# Antibody variants against a Staphylococcus haemolyticus replication associated protein

The target was the replication associated protein of Staphylococcus haemolyticus: MKSVKEISEELEVSKQTVFNNIKRLNIETVKQDNTSFIKNDVDVEKIIQRVIRNKKKYGFESANVSSEKVKTDNKKKRI

The starting antibody Fv, numbered sequentially along each chain, was: VH: QVQLVQSGGGVVQPGRSLKLSCLASGYTIEDYSMNWVKQRPGRGLEWIGRIAAGDDTTHYNQDFKDRFTISRDKSKNTLYLQMNSLRPEDTAVYYCARSELIALADWGQGTLVTVSS VL: DIQMTQSPSTLSASVGDRVTITCKASENILIYLSWYQQKPGKAPKLLIYGASFLETGVPSRFSGSGSGTDFTLTISSLQPDDFATYYCGQALNLPTTFGQGTKVEVK

This is the structural model for those sequences.
Amino acid sequence: MKSVKEISEELEVSKQTVFNNIKRLNIETVKQDNTSFIKNDVDVEKIIQRVIRNKKKYGFESANVSSEKVKTDNKKKRI
Amino acid sequence: QVQLVQSGGGVVQPGRSLKLSCLASGYTIEDYSMNWVKQRPGRGLEWIGRIAAGDDTTHYNQDFKDRFTISRDKSKNTLYLQMNSLRPEDTAVYYCARSELIALADWGQGTLVTVSS
Amino acid sequence: DIQMTQSPSTLSASVGDRVTITCKASENILIYLSWYQQKPGKAPKLLIYGASFLETGVPSRFSGSGSGTDFTLTISSLQPDDFATYYCGQALNLPTTFGQGTKVEVK
Repeated sequence: MKSVKEISEELEVSKQTVFNNIKRLNIETVKQDNTSFIKNDVDVEKIIQRVIRNKKKYGFESANVSSEKVKTDNKKKRI
Repeated sequence: QVQLVQSGGGVVQPGRSLKLSCLASGYTIEDYSMNWVKQRPGRGLEWIGRIAAGDDTTHYNQDFKDRFTISRDKSKNTLYLQMNSLRPEDTAVYYCARSELIALADWGQGTLVTVSS
Repeated sequence: DIQMTQSPSTLSASVGDRVTITCKASENILIYLSWYQQKPGKAPKLLIYGASFLETGVPSRFSGSGSGTDFTLTISSLQPDDFATYYCGQALNLPTTFGQGTKVEVK
């Protein structure tokens, strides 16, 4: 079982980046003590793979990651 | 284009100190975690430590933490390895490397340090 | 500390051979595994990151697979430029650790 915080720290990305990828993959999280967890290692790997693929693809997107537009009705954070 | 150019090596006697330099170009050094890696002749790679992106938090392999210090100078875009109380087993090539996407993506050319009486 | 064990330590091969190198982690590292190539007198060069992602500029004959504890680097058709030493490295936990290396040599 791995937390969103742990994944974000290991990949050196924001927690919101991790959450955005979890949402796109339709992966369930489990909340415990204000921390979101992924129980399944296969799901953790899918999340990591998607974060890596997207960051490589958009790696030179500005360090000034724009938050000026909410791209969906949900929160969107910079990468 | 990312480049890491190293300097500061040499031959020193046991017990002495050296400071290795790693000059970065093509990016801002504090935006990425930076690492030092040791390779003894005929041996594999051994991670020394890392200075984190942003806040300069350092982490060390316990084998080195009392004698080696990692720092960087943002105004010179340069990473440093301060090596104190050098021993013959510290004889090695030392690499700096930039972390990206859970890997050491960019490496300096290496700096030879020889510790001998 | 997570120990990384490569097999074999030395591999003799000819141009055109399919080469397979394995790396075993002492505990589950998910896909936090990279492969590096090193030639004598030169720095290591990243080949594969995240167990299976090919670094830019690396020939497509290189591929990586695996997750958890068992990982494989494959060279589908060995070329003269591929005689080198290969290292796996894990980035899940500090200290980051490397396998002992696999030397791929002529014959």

All structures and effects described here were computed, not measured.

## Trial 1

The first changes were heavy I102L, light I31P and light L92F. Heavy Ile102 had packed against target Leu11 and Ile52, light Ile31 against target Glu45, Ile48 and Gln49, and light Leu92 against target Glu10.

Predicted binding suffered greatly, and the starting design remained the template. No reliable pose emerged. Proline may have distorted its loop, but the three effects could not be separated.

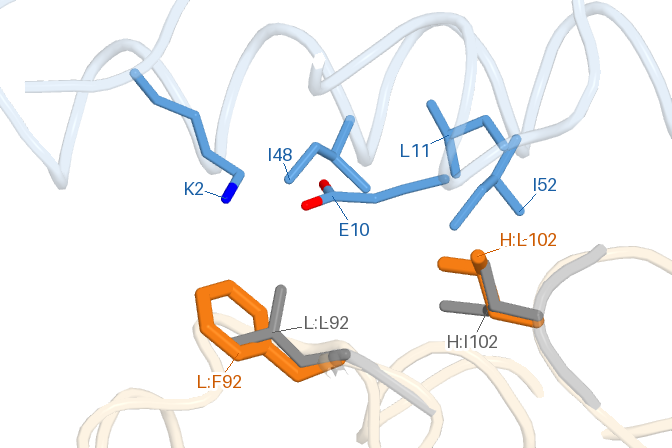
Heavy I102L and light L92F are overlaid on the earlier pose near target Lys2, Glu10, Leu11 and Ile52, with old side chains gray, new ones orange and target residues blue. Throughout, dashed lines are the polar contacts of just the one model drawn; the description keeps to bonds found in a majority of the models.

## Trial 2

Heavy E30T, T58I and E100G replaced residues without steady target contacts.

The predicted grip neither tightened nor loosened appreciably, and the template stayed. In a shifted pose, heavy Gly100 grazed target Arg78. Light Tyr32 gained a hydrogen bond to target Lys2, while heavy Ser33 lost one to target Glu12, so gains and losses may have cancelled.

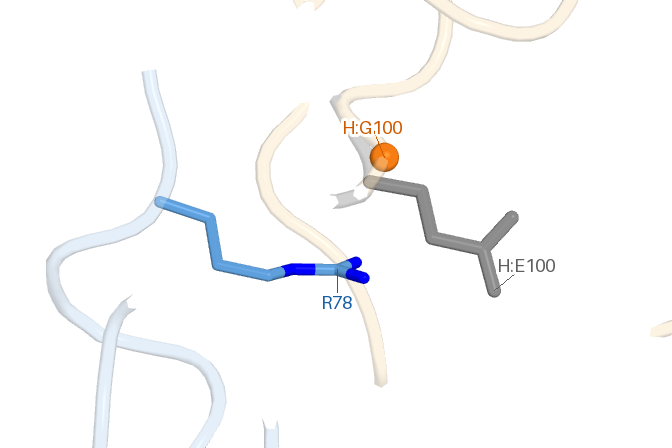
Heavy E100G is shown in the new pose near target Arg78.

## Trial 3

Heavy Y32F and L101Q accompanied light L92Y. Heavy Tyr32 had lacked steady contacts, heavy Leu101 had rested on target Ile52, Lys55 and Lys56, and light Leu92 on target Glu10.

This variant was predicted to bind more favorably and became the template. Heavy Phe32 met target Glu12, heavy Gln101 retained only target Lys55, and light Tyr92 lay against target Lys2. The pose moved, letting heavy Ile102 form a backbone-to-backbone hydrogen bond with target Glu10. That bond and the new aromatic packing plausibly outweighed the lost contacts.

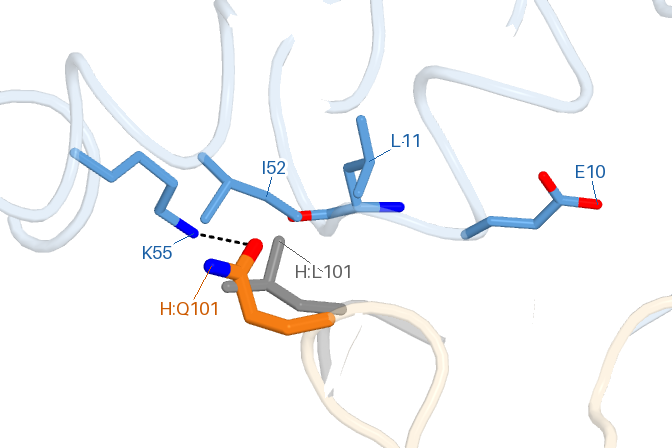
Heavy L101Q is shown in the new pose with target Glu10, Leu11, Ile52 and Lys55.

## Trial 4

Heavy G54Q altered a position without steady contacts, and light L30I one that packed against target Asp41, Val44 and Glu45.

This binder was expected to bind more avidly, and both changes were carried forward. Light Ile30 kept the same partners, and heavy Gln54 found none. A shift in pose gave heavy Gln101 a backbone hydrogen bond to target Glu12, suggesting an indirect benefit.

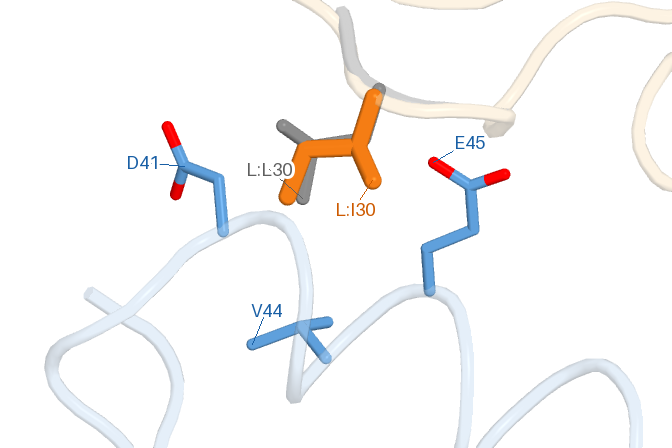
Light L30I is shown with target Asp41, Val44 and Glu45.

## Trial 5

Heavy D31E and I102V joined light I30V. Heavy Asp31 had no steady partner, heavy Ile102 had bonded to and packed against target Glu10, and light Ile30 had covered target Asp41, Val44 and Glu45.

Modelled binding suffered, and the changes were dropped. Heavy Glu31 brushed target Glu12, and heavy Val102 kept its contacts while adding target Leu11. The shorter light Val30, however, lost target Val44. Reduced hydrophobic packing may have mattered more than the polar contacts gained elsewhere.

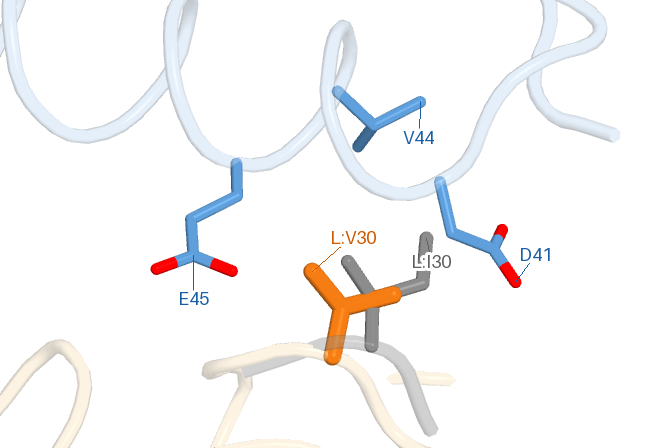
Light I30V is shown with target Asp41, Val44 and Glu45.

## Trial 6

Heavy S99R was paired with light Y92F. Heavy Ser99 had only grazed target Glu12, whereas light Tyr92 had both packing and a backbone hydrogen bond with target Lys2.

The computed grip loosened, so the template stood. Heavy Arg99 formed no salt bridge, light Phe92 kept its packing but lost the bond, and heavy Ile102 stopped packing against target Glu10. The bulky arginine may have unsettled its loop.

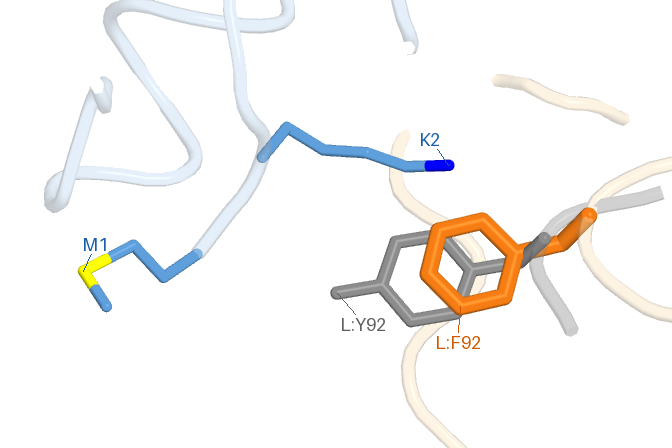
Light Y92F is shown with target Met1 and Lys2.

## Trial 7

Heavy Q54P was combined with light N28I and Y92H. Heavy Gln54 had no steady contact, light Asn28 had hydrogen-bonded to target Asp41, and light Tyr92 had engaged target Lys2.

The variant was computed to bind less favorably than the template and was discarded. Light His92 preserved the contacts at its position, but light Ile28 could offer the target's aspartate no side-chain hydrogen bond. Heavy Gln101 also lost its bond to target Glu12. Either loss could have contributed.

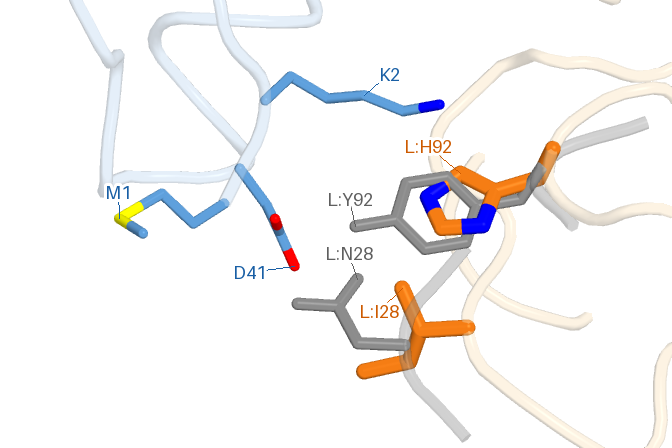
Light Y92H and N28I are shown with target Met1, Lys2 and Asp41.

## Trial 8

Heavy E100G returned, now with light T96I. Heavy Glu100 had skimmed target Glu12, and light Thr96 had no steady contact.

The binder was predicted to bind more avidly and became the template. Light Ile96 made no steady contact, and heavy Gly100 lay lightly against target Glu10 and Glu12. Target Glu12 traded its bond with heavy Gln101 for backbone and side-chain bonds with heavy Ser33, and packed against heavy Ser99.

Removing bulk and negative charge beside two glutamates probably helped. Yet E100G had brought no net gain in Trial 2, so any benefit apparently depended on context.

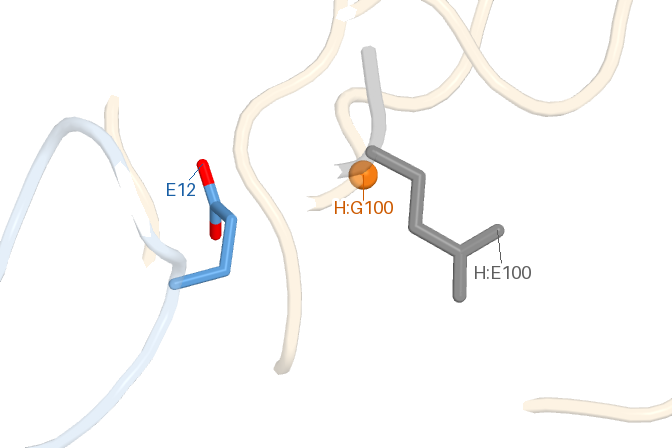
Heavy E100G is shown with target Glu12.

## Trial 9

Heavy S33G and light Y92F each removed a hydroxyl, from residues that had bonded to target Glu12 and Lys2, respectively.

Predicted binding was essentially unaffected, and the template was retained. Heavy Gly33 lost the side-chain bond, but both positions kept their backbone bonds, and light Phe92 still packed against the lysine. Both hydroxyls therefore seemed dispensable here.

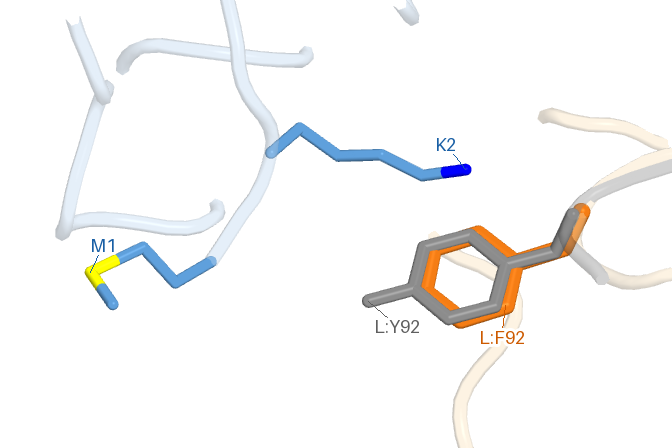
Light Y92F is shown beside target Met1 and Lys2.

## Trial 10

Heavy E30T and I102L were tried with light A91F. Heavy Glu30 had no steady partner, heavy Ile102 had held target Glu10, and light Ala91 had grazed it.

The modelled grip stayed about the same, as did the template. Heavy Leu102 kept the backbone bond and added target Leu11 and Ile48, while the other replacements gained nothing. The contacts did not explain why this extra packing brought no benefit.

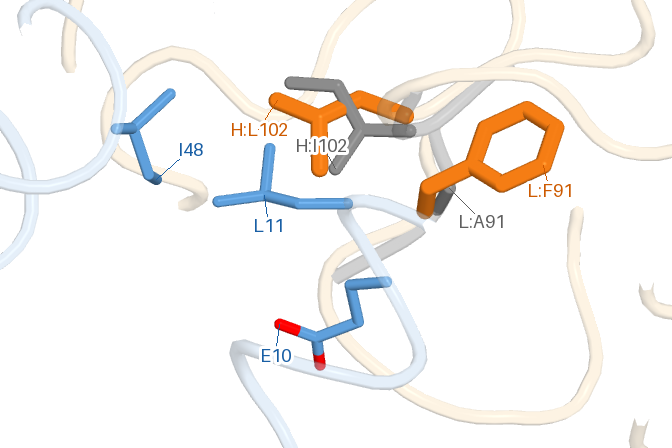
Heavy I102L and light A91F are shown with target Glu10, Leu11 and Ile48.

## Trial 11

Heavy S33T came with light Y49D. Heavy Ser33 had bonded to target Glu12, and light Tyr49, a framework residue, had packed against target Ile52.

In complex with the target, the variant was predicted to bind far less favorably, and it was set aside. Light Asp49 scarcely reached the isoleucine. Heavy Thr33 kept only its side-chain bond, and heavy Ile102 lost its backbone bond with target Glu10. A short, charged residue probably suited the hydrophobic patch poorly, although threonine's branching may also have displaced the target's loop.

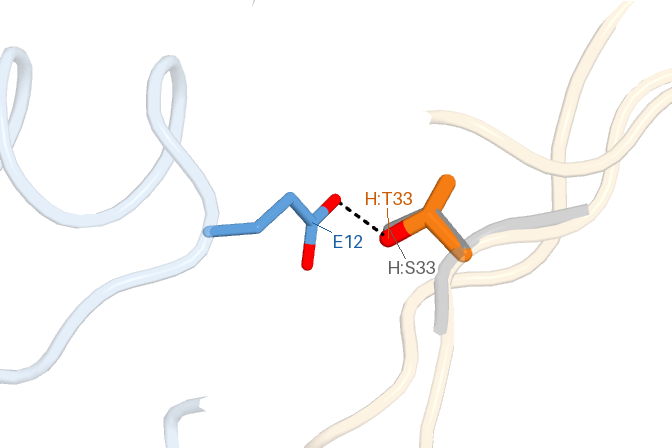
Heavy S33T is shown in the new pose with target Glu12.

## Trial 12

Heavy G100S and light I31T each introduced a hydroxyl. Heavy Gly100 had brushed target Glu10 and Glu12, and light Ile31 had spanned target Glu45, Ile48 and Gln49.

The binder was expected to bind far less avidly, leaving the template in place. Light Thr31 retained only target Glu45. Heavy Ser100 bonded to target Glu12, but heavy Ser33 and Ser99 lost their hold on it. New hydrogen bonds apparently could not replace the lost packing and earlier bonds.

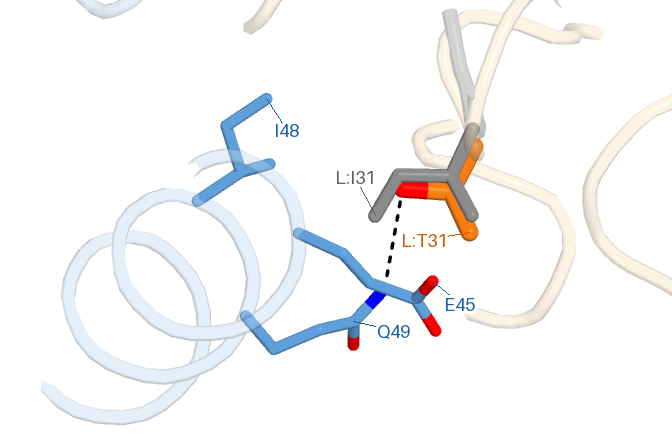
Light I31T is shown with target Glu45, Ile48 and Gln49.

## Trial 13

Heavy S33G recurred, with heavy A103S. Heavy Ser33 had bonded to target Glu12, while heavy Ala103 had no steady contact.

Computed binding hardly moved, and neither change was kept. Heavy Ser103 found no partner, and heavy Gly33 preserved the backbone bond, again suggesting that the backbone mattered more than the hydroxyl.

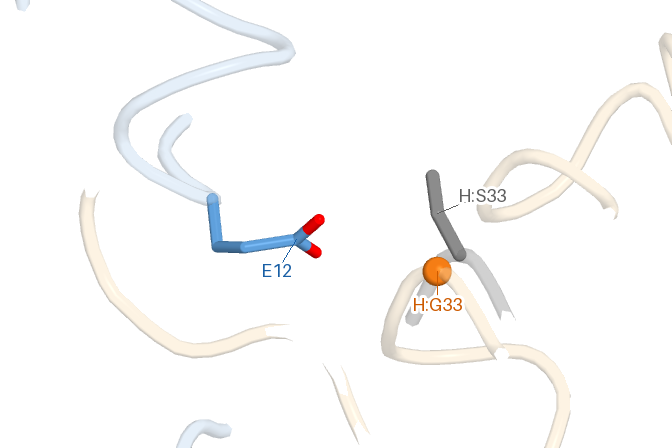
Heavy S33G is shown with target Glu12.

## Trial 14

Light F53Y and L54P altered neighboring positions. Light Phe53 had covered target Gln49, Ile52 and Arg53, and the backbone of light Leu54 had bonded to target Lys56.

The predicted grip was about equal, so the template stayed. Both replacements preserved those contacts, and light Tyr53 added a hydrogen bond to the arginine. Losses elsewhere, including the bond from light Ser67 to target Glu45, may have offset it.

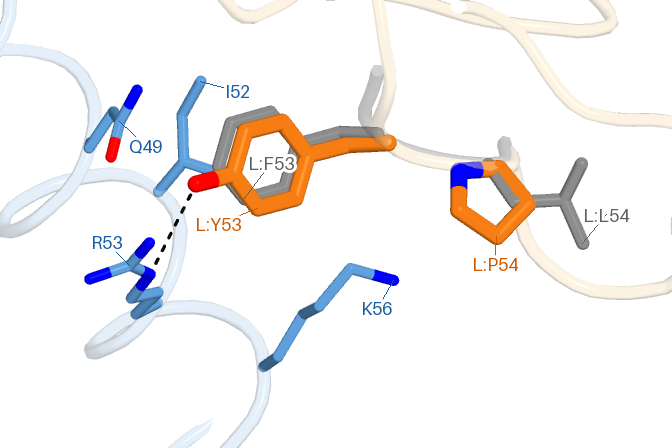
Light F53Y and L54P are shown with target Gln49, Ile52, Arg53 and Lys56.

## Trial 15

Heavy G100K accompanied light N28H and I30R. Heavy Gly100 had grazed target Glu10 and Glu12, light Asn28 had bonded to target Asp41, and light Ile30 had packed against target Asp41, Val44 and Glu45.

The variant was computed to bind far less favorably and was discarded. No dependable pose remained. Although positive charges might complement these acidic sites, the long side chains may not have fitted.

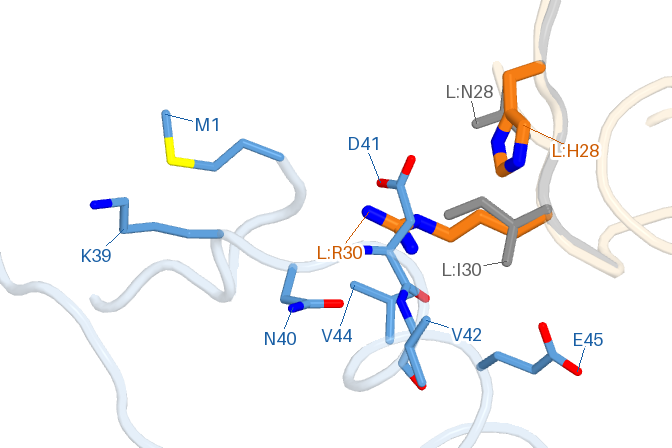
Light I30R and N28H are overlaid on the earlier pose near target Asp41, Val44 and Glu45.

## The resulting design and the target's preferences

The best design came from Trial 8, with far better predicted binding than the start. It carried heavy Y32F, G54Q, E100G and L101Q, and light L30I, L92Y and T96I.

Its sequence was: VH: QVQLVQSGGGVVQPGRSLKLSCLASGYTIEDFSMNWVKQRPGRGLEWIGRIAAQDDTTHYNQDFKDRFTISRDKSKNTLYLQMNSLRPEDTAVYYCARSGQIALADWGQGTLVTVSS VL: DIQMTQSPSTLSASVGDRVTITCKASENIIIYLSWYQQKPGKAPKLLIYGASFLETGVPSRFSGSGSGTDFTLTISSLQPDDFATYYCGQAYNLPITFGQGTKVEVK

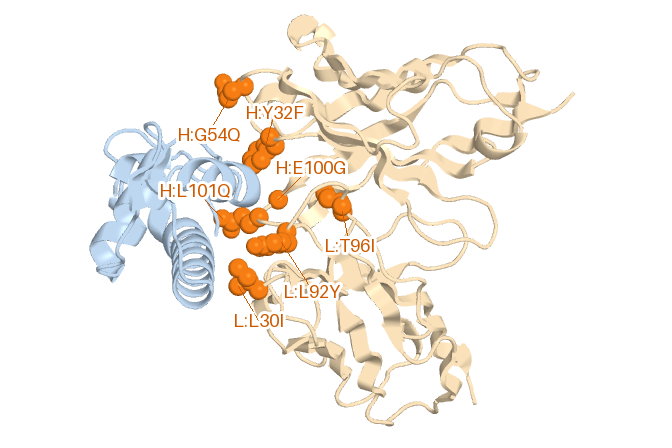
The final complex is shown with the target pale blue, the binder pale orange and the changed side chains as orange spheres.

The predictions favored hydrophobic cover over the target's helix from Asp41 to Arg53: isoleucine at light 30 and 31, and aromatic rings at light 49 and 53. Light Asn28 supplied a hydrogen bond to target Asp41.

Near the target's amino terminus, they favored tyrosine or phenylalanine at light 92 against Lys2, and backbone bonds from heavy 102 to Glu10 and from heavy 33 to Glu12. Isoleucine or leucine served at heavy 102, serine or glycine at heavy 33, and glycine at heavy 100. Light Tyr32 also held target Glu10, while heavy Phe32 and Gln101 packed against target Glu12 and Leu11, respectively.

The predictions disfavored variants that shortened the hydrophobic side chains at light 30, 31 or 49, or placed long basic residues at heavy 99, heavy 100 or light 30. Because every trial combined changes, these preferences remained inferences.